Mutating a 93-residue minibinder against nucleoside diphosphate kinase, step by step

Target, nucleoside diphosphate kinase: MDRTFIMIKPDGIQRGLVGEIIHRFEMRGMKIVALKLMKISEELAQKHYAEHVGKKFFPTLLKYITSAPVIVAIIEGLDAVQQVRKMVGSTLPSEAAVGTIRHDYGQELPLNVIHASDSHSSAEREIGLYFDDDEILEYELDEYKWVFSFQDD
Starting minibinder: QSLSEIKEEFKREFRELQEAGDTEEAEELLERYYARLDEIEEEAPESEAYRIYMYQLKMQIYVLAAEALAALAAADGSDDAREILEDFRAAFS

Predicted starting complex, target first:
Amino acid sequence: MDRTFIMIKPDGIQRGLVGEIIHRFEMRGMKIVALKLMKISEELAQKHYAEHVGKKFFPTLLKYITSAPVIVAIIEGLDAVQQVRKMVGSTLPSEAAVGTIRHDYGQELPLNVIHASDSHSSAEREIGLYFDDDEILEYELDEYKWVFSFQDD
Amino acid sequence: QSLSEIKEEFKREFRELQEAGDTEEAEELLERYYARLDEIEEEAPESEAYRIYMYQLKMQIYVLAAEALAALAAADGSDDAREILEDFRAAFS
Repeated sequence: MDRTFIMIKPDGIQRGLVGEIIHRFEMRGMKIVALKLMKISEELAQKHYAEHVGKKFFPTLLKYITSAPVIVAIIEGLDAVQQVRKMVGSTLPSEAAVGTIRHDYGQELPLNVIHASDSHSSAEREIGLYFDDDEILEYELDEYKWVFSFQDD
Repeated sequence: QSLSEIKEEFKREFRELQEAGDTEEAEELLERYYARLDEIEEEAPESEAYRIYMYQLKMQIYVLAAEALAALAAADGSDDAREILEDFRAAFS
């Protein structure tokens, strides 16, 4: 079991897609271990997008992502980093596979609905940027005996 | 002038430059529109909804420009515009 970070972007919220997106992860048998609506500060956005500082598009990206609320969450499951990325689809909605979130709900950049961590190291970093330890909840799902085979723990 | 009219004006001008095959002219056009949009942003009404739409439109203009520049750079053998597009897309990955 591992954990990944997701962000439903301002366009995902404005289009009323929050419930649909969260539902997809739950239907897959994944567990939500943190979830909040927040407005990203400029300081936090600069840390999250640190590798893009100095790029020509960066000032506009910073203003966009800090100007409206986002929903951030931690999703837990088997191979969650790669599996959530697979559910999200390719960066460009026009190239995203049928059945992915970006294909089903996106038309074109920059409005591609959702962010998901692209590696285990990015997931750990982004989780640490957006969540305090007391916002991450440890609990059991009764459905796990129907999702995973032969679980002892 | 409405923001959607500016977007369509930009698209038309970039299509014309793509036929010319000149990346320097295309980059200058992008800089001119970026500067124009920055001026509009500074003079924009104090409306949160308007400012959010404004930032969204600036990002859309940048995507269109980066795609056009990548096409011109490929024909020209330059990788600069492709790198800009790849860097932009990485931020939305």

The site on the target mixes greasy and charged surface. Phe57, Leu61, Tyr64, Leu109, Pro110 and Leu111 offer nonpolar area, while Lys55, Lys56, Lys63, Arg85 and Arg102 add positive charge around it. The structures and the changes in binding described here all come from a computational model; nobody observed them in an experiment. Each step put a few mutations together onto the best design so far, so an outcome belongs to the set unless another step separates its members.

1. The first step combined Glu41Thr, Tyr55Glu and Asp87Lys in the binder. Glu41 had formed a salt bridge with target Lys63, Tyr55 had covered Lys63, Tyr64 and Ser67, and Asp87 had paired with Lys55. The triple mutant scored below the starting design, which stayed the best design so far. The model gave no reliable placement for the new side chains, so there were no contacts to compare. A likely factor is charge: two acids facing target lysines were lost, and one became a lysine itself.

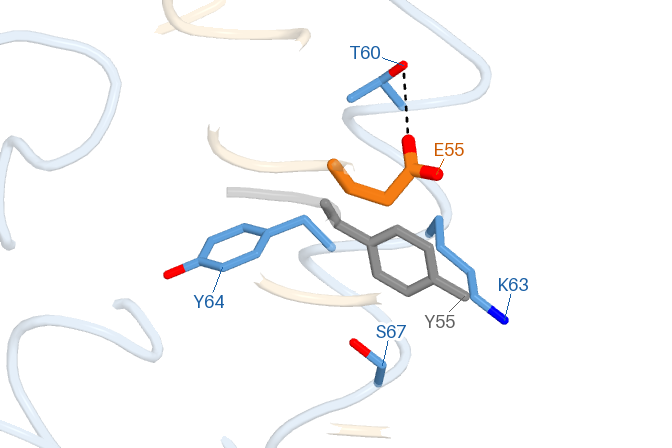
Tyr55Glu near target Thr60, Lys63, Tyr64 and Ser67, with the old side chain in gray, the new one in orange and the target in blue. Only one of the repeated predictions is pictured each time, with dashes for its possible hydrogen bonds; a bond that most other predictions lack is treated as absent in the text.

2. Next came Glu48Met, Lys58Met and Met59Phe, all on helix 3. Glu48 had only grazed Lys39 and Ser67, Lys58 had rested on Thr60, and Met59 had sat against Thr60, Leu61 and Pro110. Predicted binding was essentially unchanged, and the starting design was kept. Met48 now touched Ala68 and Pro69, Met58 stayed on Thr60, and Phe59 added Tyr64, while the binder's Gln60 let go of Pro110. The gains and the loss may simply have offset each other.

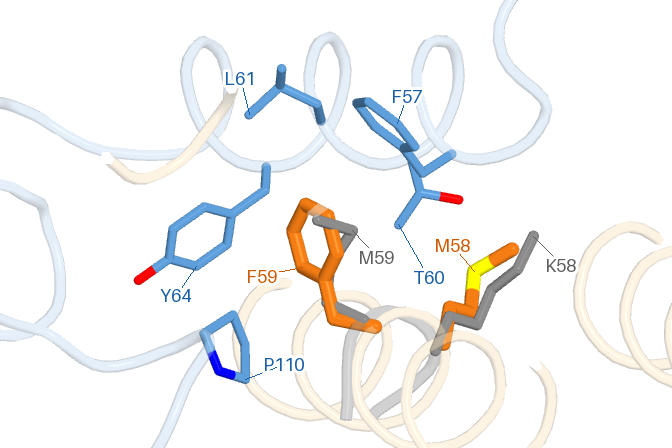
Met59Phe and Lys58Met near target Phe57, Thr60, Leu61, Tyr64 and Pro110.

3. This step paired Met59Leu with Val63Ile. Met59 had the contacts just described, and Val63 had lain against Leu109. By the model, the double mutant was far more likely to bind, and both mutations were carried forward. Leu59 touched Thr60, Leu61, Tyr64 and Pro110, whereas Ile63 made only slight contact with Leu109. A compact, branched side chain may suit this nonpolar patch, but the contacts hardly account for so large a gain, and the two mutations were never separated.

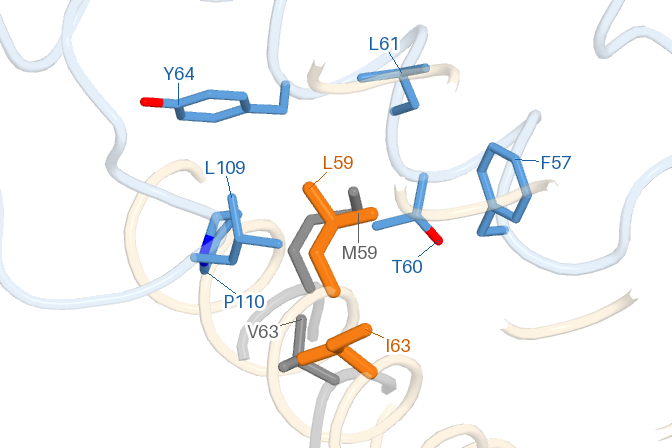
Met59Leu and Val63Ile near target Phe57, Thr60, Leu61, Tyr64, Leu109 and Pro110.

4. Tyr34Met, Ile52Val and Tyr62Met were then combined. Tyr34 had leaned on Lys56, Ile52 on Tyr64 and Ser67, and Tyr62 on Lys56 and Phe57. The result ranked level with the best design so far, which was retained. Val52 kept both of its neighbors; Met62 kept Phe57 and exchanged Lys56 for Thr60; Met34 had no lasting contact. The binder's Glu31 also lost its salt bridge with Lys56, while Ile63 settled more firmly on Leu109 and Pro110. Nonpolar gains may have made up for weaker contact with Lys56.

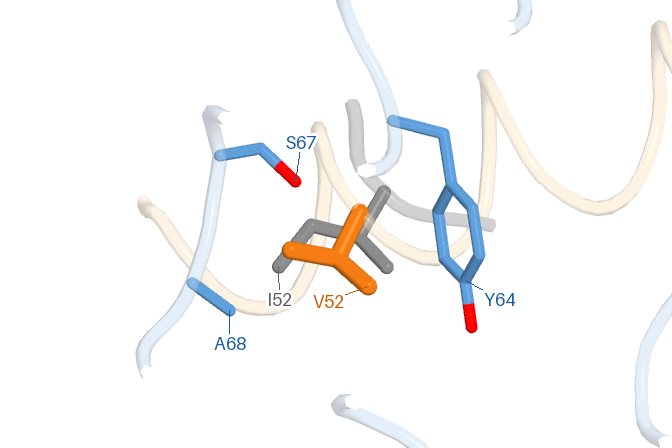
Ile52Val near target Tyr64, Ser67 and Ala68.

5. Tyr34Met returned, this time with Gln56Leu. Gln56 had touched Tyr64 and Leu111, and Tyr34 again started on Lys56. Predicted binding was weaker, so neither mutation was kept. Leu56 held the same two target residues, Ile63 gained Leu109 and Pro110, and Met34 again lost its contact. The contacts do not explain the drop, particularly as Tyr34Met had been part of a neutral set one step earlier.

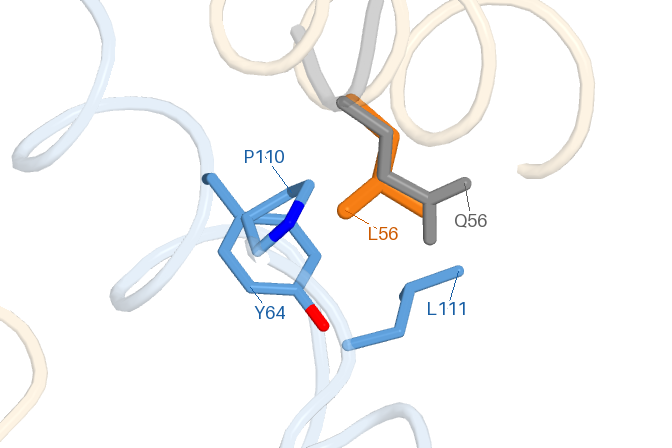
Gln56Leu near target Tyr64, Pro110 and Leu111.

6. Here the mutations were Glu67Asp and Arg89Glu. Glu67 had no lasting contact with the target, while Arg89 had lain along Leu92. The pair ranked lower than the best design so far and was dropped. Asp67 still touched nothing, and Glu89 remained against Leu92. Glutamate is shorter than arginine and has less nonpolar chain to lay over a leucine, which may have contributed.

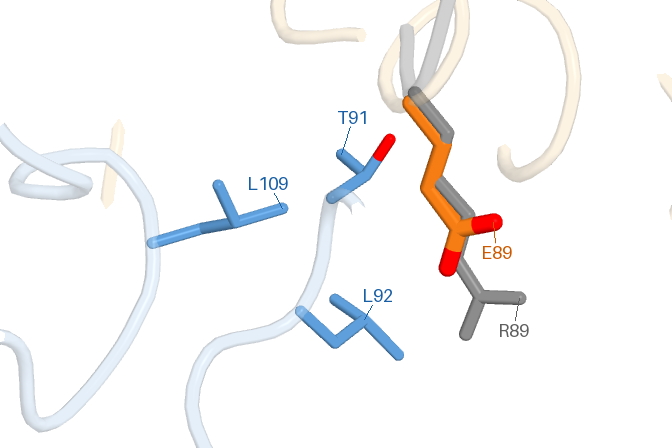
Arg89Glu near target Thr91, Leu92 and Leu109.

7. Leu30Val and Lys58Tyr followed. Leu30 had brushed Lys56, and Lys58 had rested on Thr60. The double mutant was less likely to bind, by the model, and the best design so far stood. Val30 lost its slight contact, Tyr58 stayed on Thr60, and Ile63 gained Leu109. One possibility is that a bulky ring at position 58 gained nothing from so small a neighbor as Thr60.

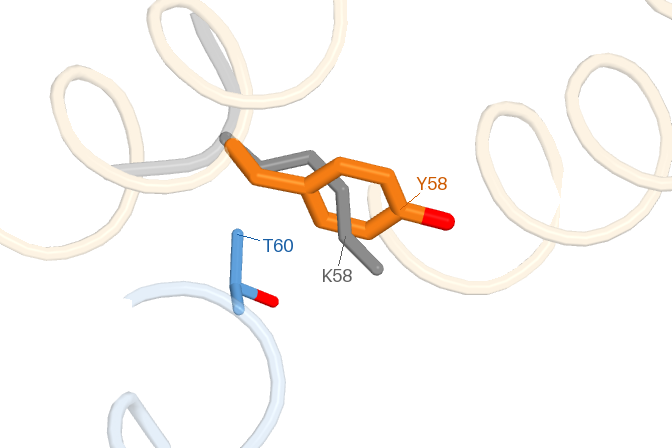
Lys58Tyr near target Thr60.

8. This step joined Tyr34Phe, Arg89Phe and Ser93Asp. Tyr34 had touched Lys56 and Arg89 had touched Leu92, while Ser93 had hydrogen-bonded to Arg85 and, through its backbone, to both Arg85 and Arg102. Predicted binding was reduced, and all three mutations were set aside. Phe34 lost Lys56, and Phe89 reached both Leu92 and Leu109. Asp93 formed salt bridges with Arg85 and Arg102, but it also came close to the target's Asp118, and Phe92 lost its backbone hydrogen bond to Arg102. Repulsion between the two acids may have offset the new salt bridges.

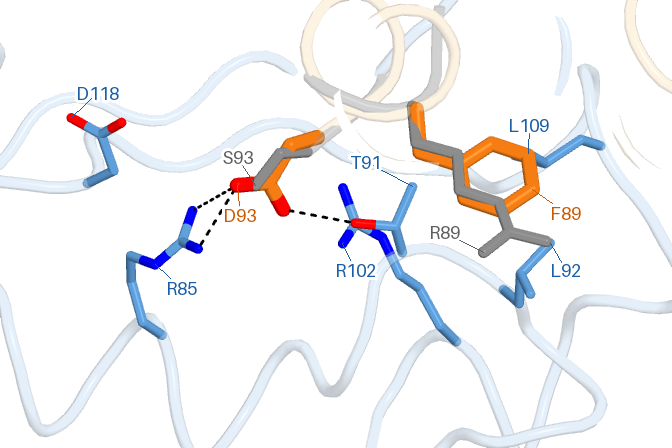
Ser93Asp and Arg89Phe near target Arg85, Thr91, Leu92, Arg102, Leu109 and Asp118.

9. Ala26Val, Glu48Met and Gln56Leu were tested together. Ala26 faced away from the target, Glu48 had only grazed Lys39 and Ser67, and Gln56 had touched Tyr64 and Leu111. This set scored above the best design so far, and all three mutations were carried forward. Met48 settled on Ala68 and Pro69, and Leu56 touched Pro110 as well as Tyr64 and Leu111. The binder's Ile52 gained Gln14 and Ala68 but lost Ser67. More nonpolar surface against nonpolar neighbors is the likely benefit, though Gln56Leu had been in a losing pair earlier, so its partners evidently mattered.

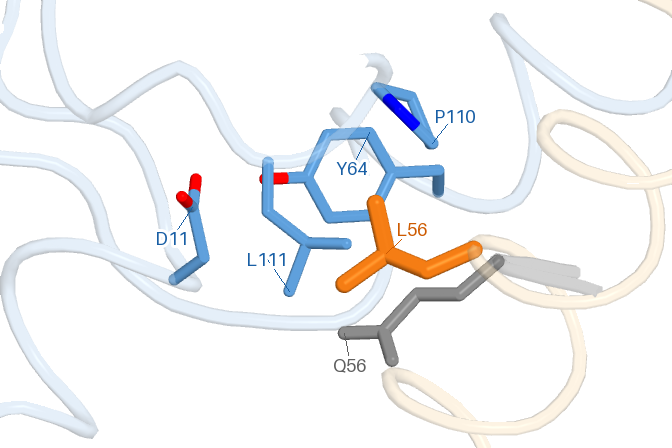
Gln56Leu near target Asp11, Tyr64, Pro110 and Leu111.

10. Tyr55Arg, Arg89Tyr and Phe92Asp came next. Tyr55 had covered Lys63, Tyr64 and Ser67; Arg89 had touched Leu92; Phe92 had been buried against Leu61, Leu109 and Pro110, with backbone hydrogen bonds to Arg102 and Asn112. Predicted binding was far weaker, and the best design so far was unchanged. Asp92 gained a salt bridge with Lys9 but gave up all three nonpolar neighbors, Arg55 hydrogen-bonded to Ser67, and Tyr89 reached Leu92 and Leu109. The binder's Glu41 also lost Lys63. Placing a charge where a greasy ring had been is the most plausible cause.

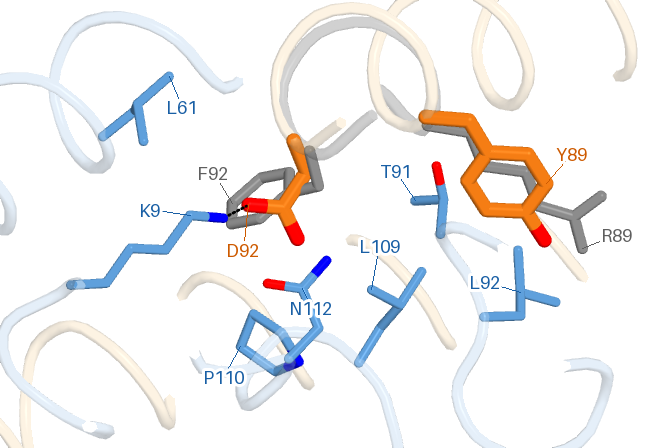
Phe92Asp and Arg89Tyr near target Lys9, Leu61, Thr91, Leu92, Leu109, Pro110 and Asn112.

11. The next set was Glu41Asp, Phe88Glu and Ala90Gly. Glu41 had paired with Lys63, Phe88 had lain on Phe57, and Ala90 had been just within reach of His52. The triple mutant ranked below the best design so far and was not kept. Asp41 no longer reached Lys63, Glu88 left Phe57 for Leu109, and Gly90 formed a backbone hydrogen bond to His52. Phe92 also lost Leu61. Exchanging an aromatic ring for a charged group beside nonpolar residues probably hurt.

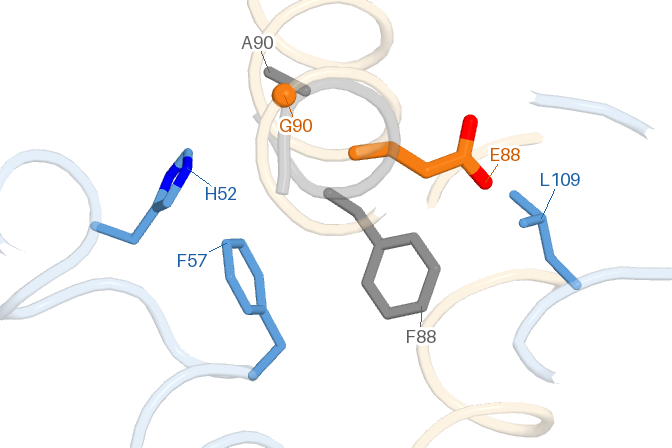
Phe88Glu and Ala90Gly near target His52, Phe57 and Leu109.

12. Phe14Ile, Ile52Val and Gln60Leu were combined here. Phe14 had no target contact, Ile52 had touched Pro10, Gln14, Tyr64 and Ala68, and Gln60 had hydrogen-bonded to Glu108 while resting on Pro110. The new design was more likely to bind, by the model, and its three mutations joined the best design so far. Val52 touched Pro10, Tyr64 and Ser67, and Leu60 kept Pro110 without the hydrogen bond. Leucine may suit the proline better than a polar amide does, but the contact changes alone do not make the gain obvious.

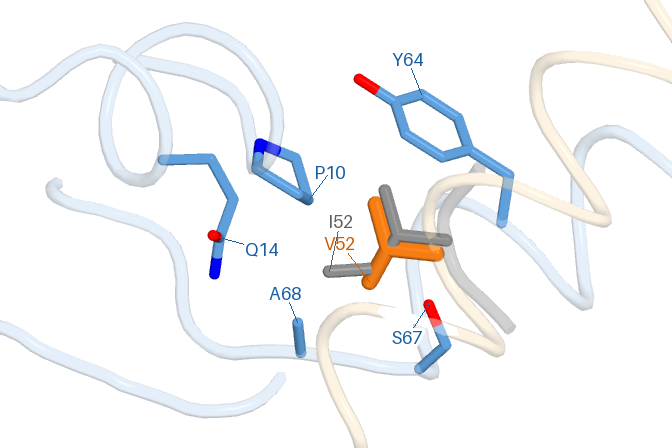
Ile52Val near target Pro10, Gln14, Tyr64, Ser67 and Ala68.

13. Leu59Phe, Asp87Arg and Arg89Ser were introduced together. Leu59 had touched Thr60, Leu61, Tyr64 and Pro110, Asp87 had paired with Lys55, and Arg89 had lain on Leu92. The set scored far below the best design so far, which remained in place. No trustworthy placement came out of the model, so the new contacts are unknown. Arginine at position 87 would set positive charge against Lys55, a likely contributor.

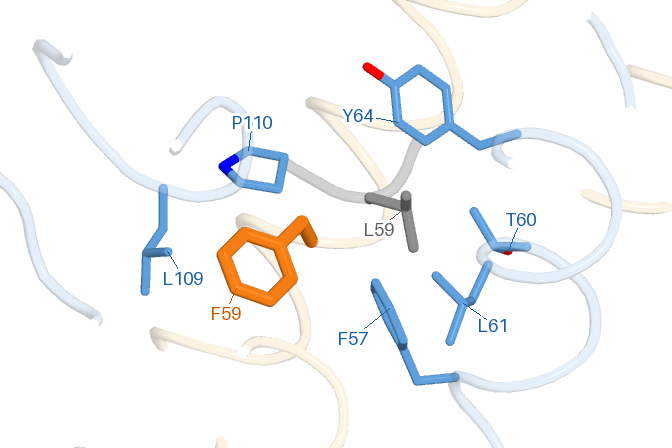
Leu59Phe near target Phe57, Thr60, Leu61, Tyr64, Leu109 and Pro110.

14. Met48Tyr, Tyr55Thr and Phe92Tyr made up this step. Met48 had touched Ala68 and Pro69, Tyr55 had covered Lys63, Tyr64 and Ser67, and Phe92 had kept its nonpolar neighbors and backbone hydrogen bonds. Predicted binding fell sharply, and the mutations were discarded. Tyr48 and Tyr92 held every listed contact of the residues they replaced, while Thr55 lost Ser67 and gained Thr60. The binder's Lys58 also came close to Lys63. Threonine is much smaller than tyrosine and has no ring, so it probably covered this area less well.

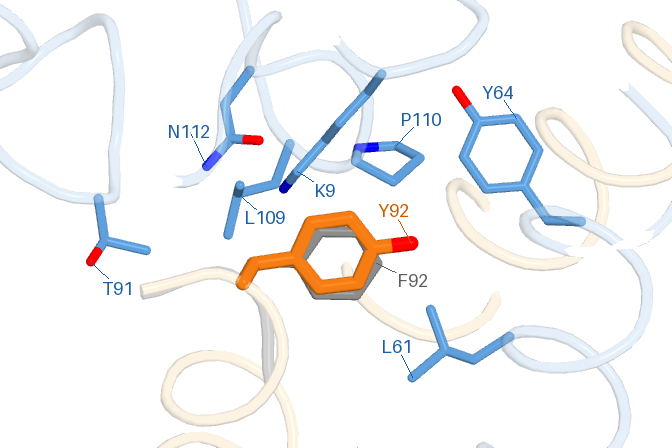
Phe92Tyr near target Lys9, Leu61, Tyr64, Thr91, Leu109, Pro110 and Asn112.

15. This set held Leu59Met, Asp87Leu and Ala90Val. Leu59 and Asp87 had the contacts given above, and Ala90 had only skimmed His52. By the model, the mutant was much less likely to bind, and nothing was carried forward. Met59 added Phe57 to its neighbors, Leu87 still touched Lys55 but without a salt bridge, and Val90 rested on His52. Elsewhere, Val52 lost Pro10, Phe88 lost Phe57 and Arg89 lost Leu92. Removing the acid that paired with Lys55 is one plausible reason.

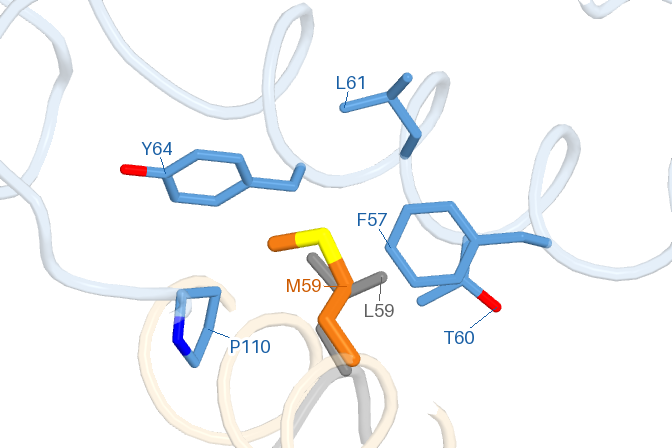
Leu59Met near target Phe57, Thr60, Leu61, Tyr64 and Pro110.

16. Leu72Ile was joined with Phe88Met. Leu72 had no target contact, and Phe88 had lain on Phe57. The pair ranked lower than the best design so far, which was again retained. Ile72 still touched nothing, and Met88 left Phe57 and merely skimmed Leu109. The salt bridge between binder Lys11 and target Glu108 was lost as well. Losing the contact between two aromatic rings may be part of the cause.

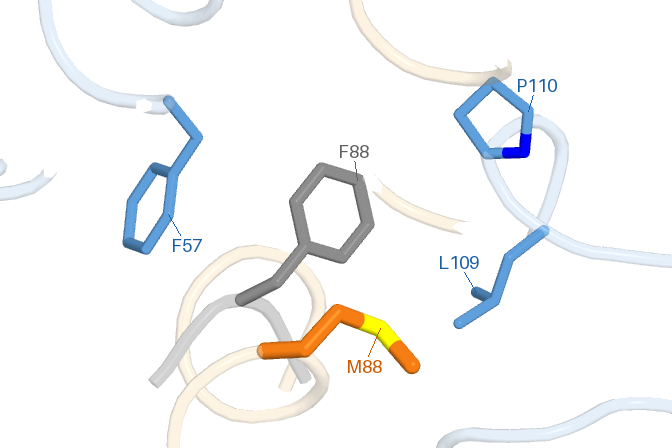
Phe88Met near target Phe57, Leu109 and Pro110.

The overall best was therefore the design from step 12, which ranked far above the starting one. It carries Phe14Ile, Ala26Val, Glu48Met, Ile52Val, Gln56Leu, Met59Leu, Gln60Leu and Val63Ile.

Final design: QSLSEIKEEFKREIRELQEAGDTEEVEELLERYYARLDEIEEEAPESMAYRVYMYLLKLLIYILAAEALAALAAADGSDDAREILEDFRAAFS

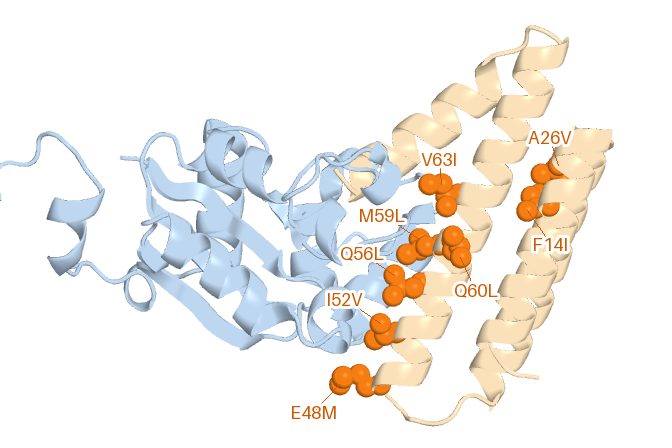
The whole final complex, with the target in pale blue, the binder in pale orange and the side chains that differ from the start as orange spheres.

What does this target want from a binder? The predictions favor a nonpolar face on helix 3: leucine at 56, 59 and 60, valine at 52, isoleucine at 63 and methionine at 48, set against Tyr64, Leu61, Leu109, Pro110 and their neighbors. Position 59 looks sensitive, since sets replacing its leucine with phenylalanine or methionine fell far behind, though always with other mutations present. Tyrosine at 55 is worth keeping, as sets with glutamate, arginine or threonine there all lost.

On helix 4, the predictions favor phenylalanine at 88 over Phe57 and at 92 among Leu61, Leu109 and Pro110. A charge at either position appeared only in losing sets, and so did tyrosine at 92. Acids belong opposite the lysines: Glu41 facing Lys63 and Asp87 facing Lys55. Lysine or arginine at 87 should be avoided, and shortening Glu41 to aspartate cost its salt bridge. Arg89 and Ser93 are also best left alone, because every set that changed them lost. Most of these mutations were tested in company, so they are sound first choices for a new design rather than proven single effects.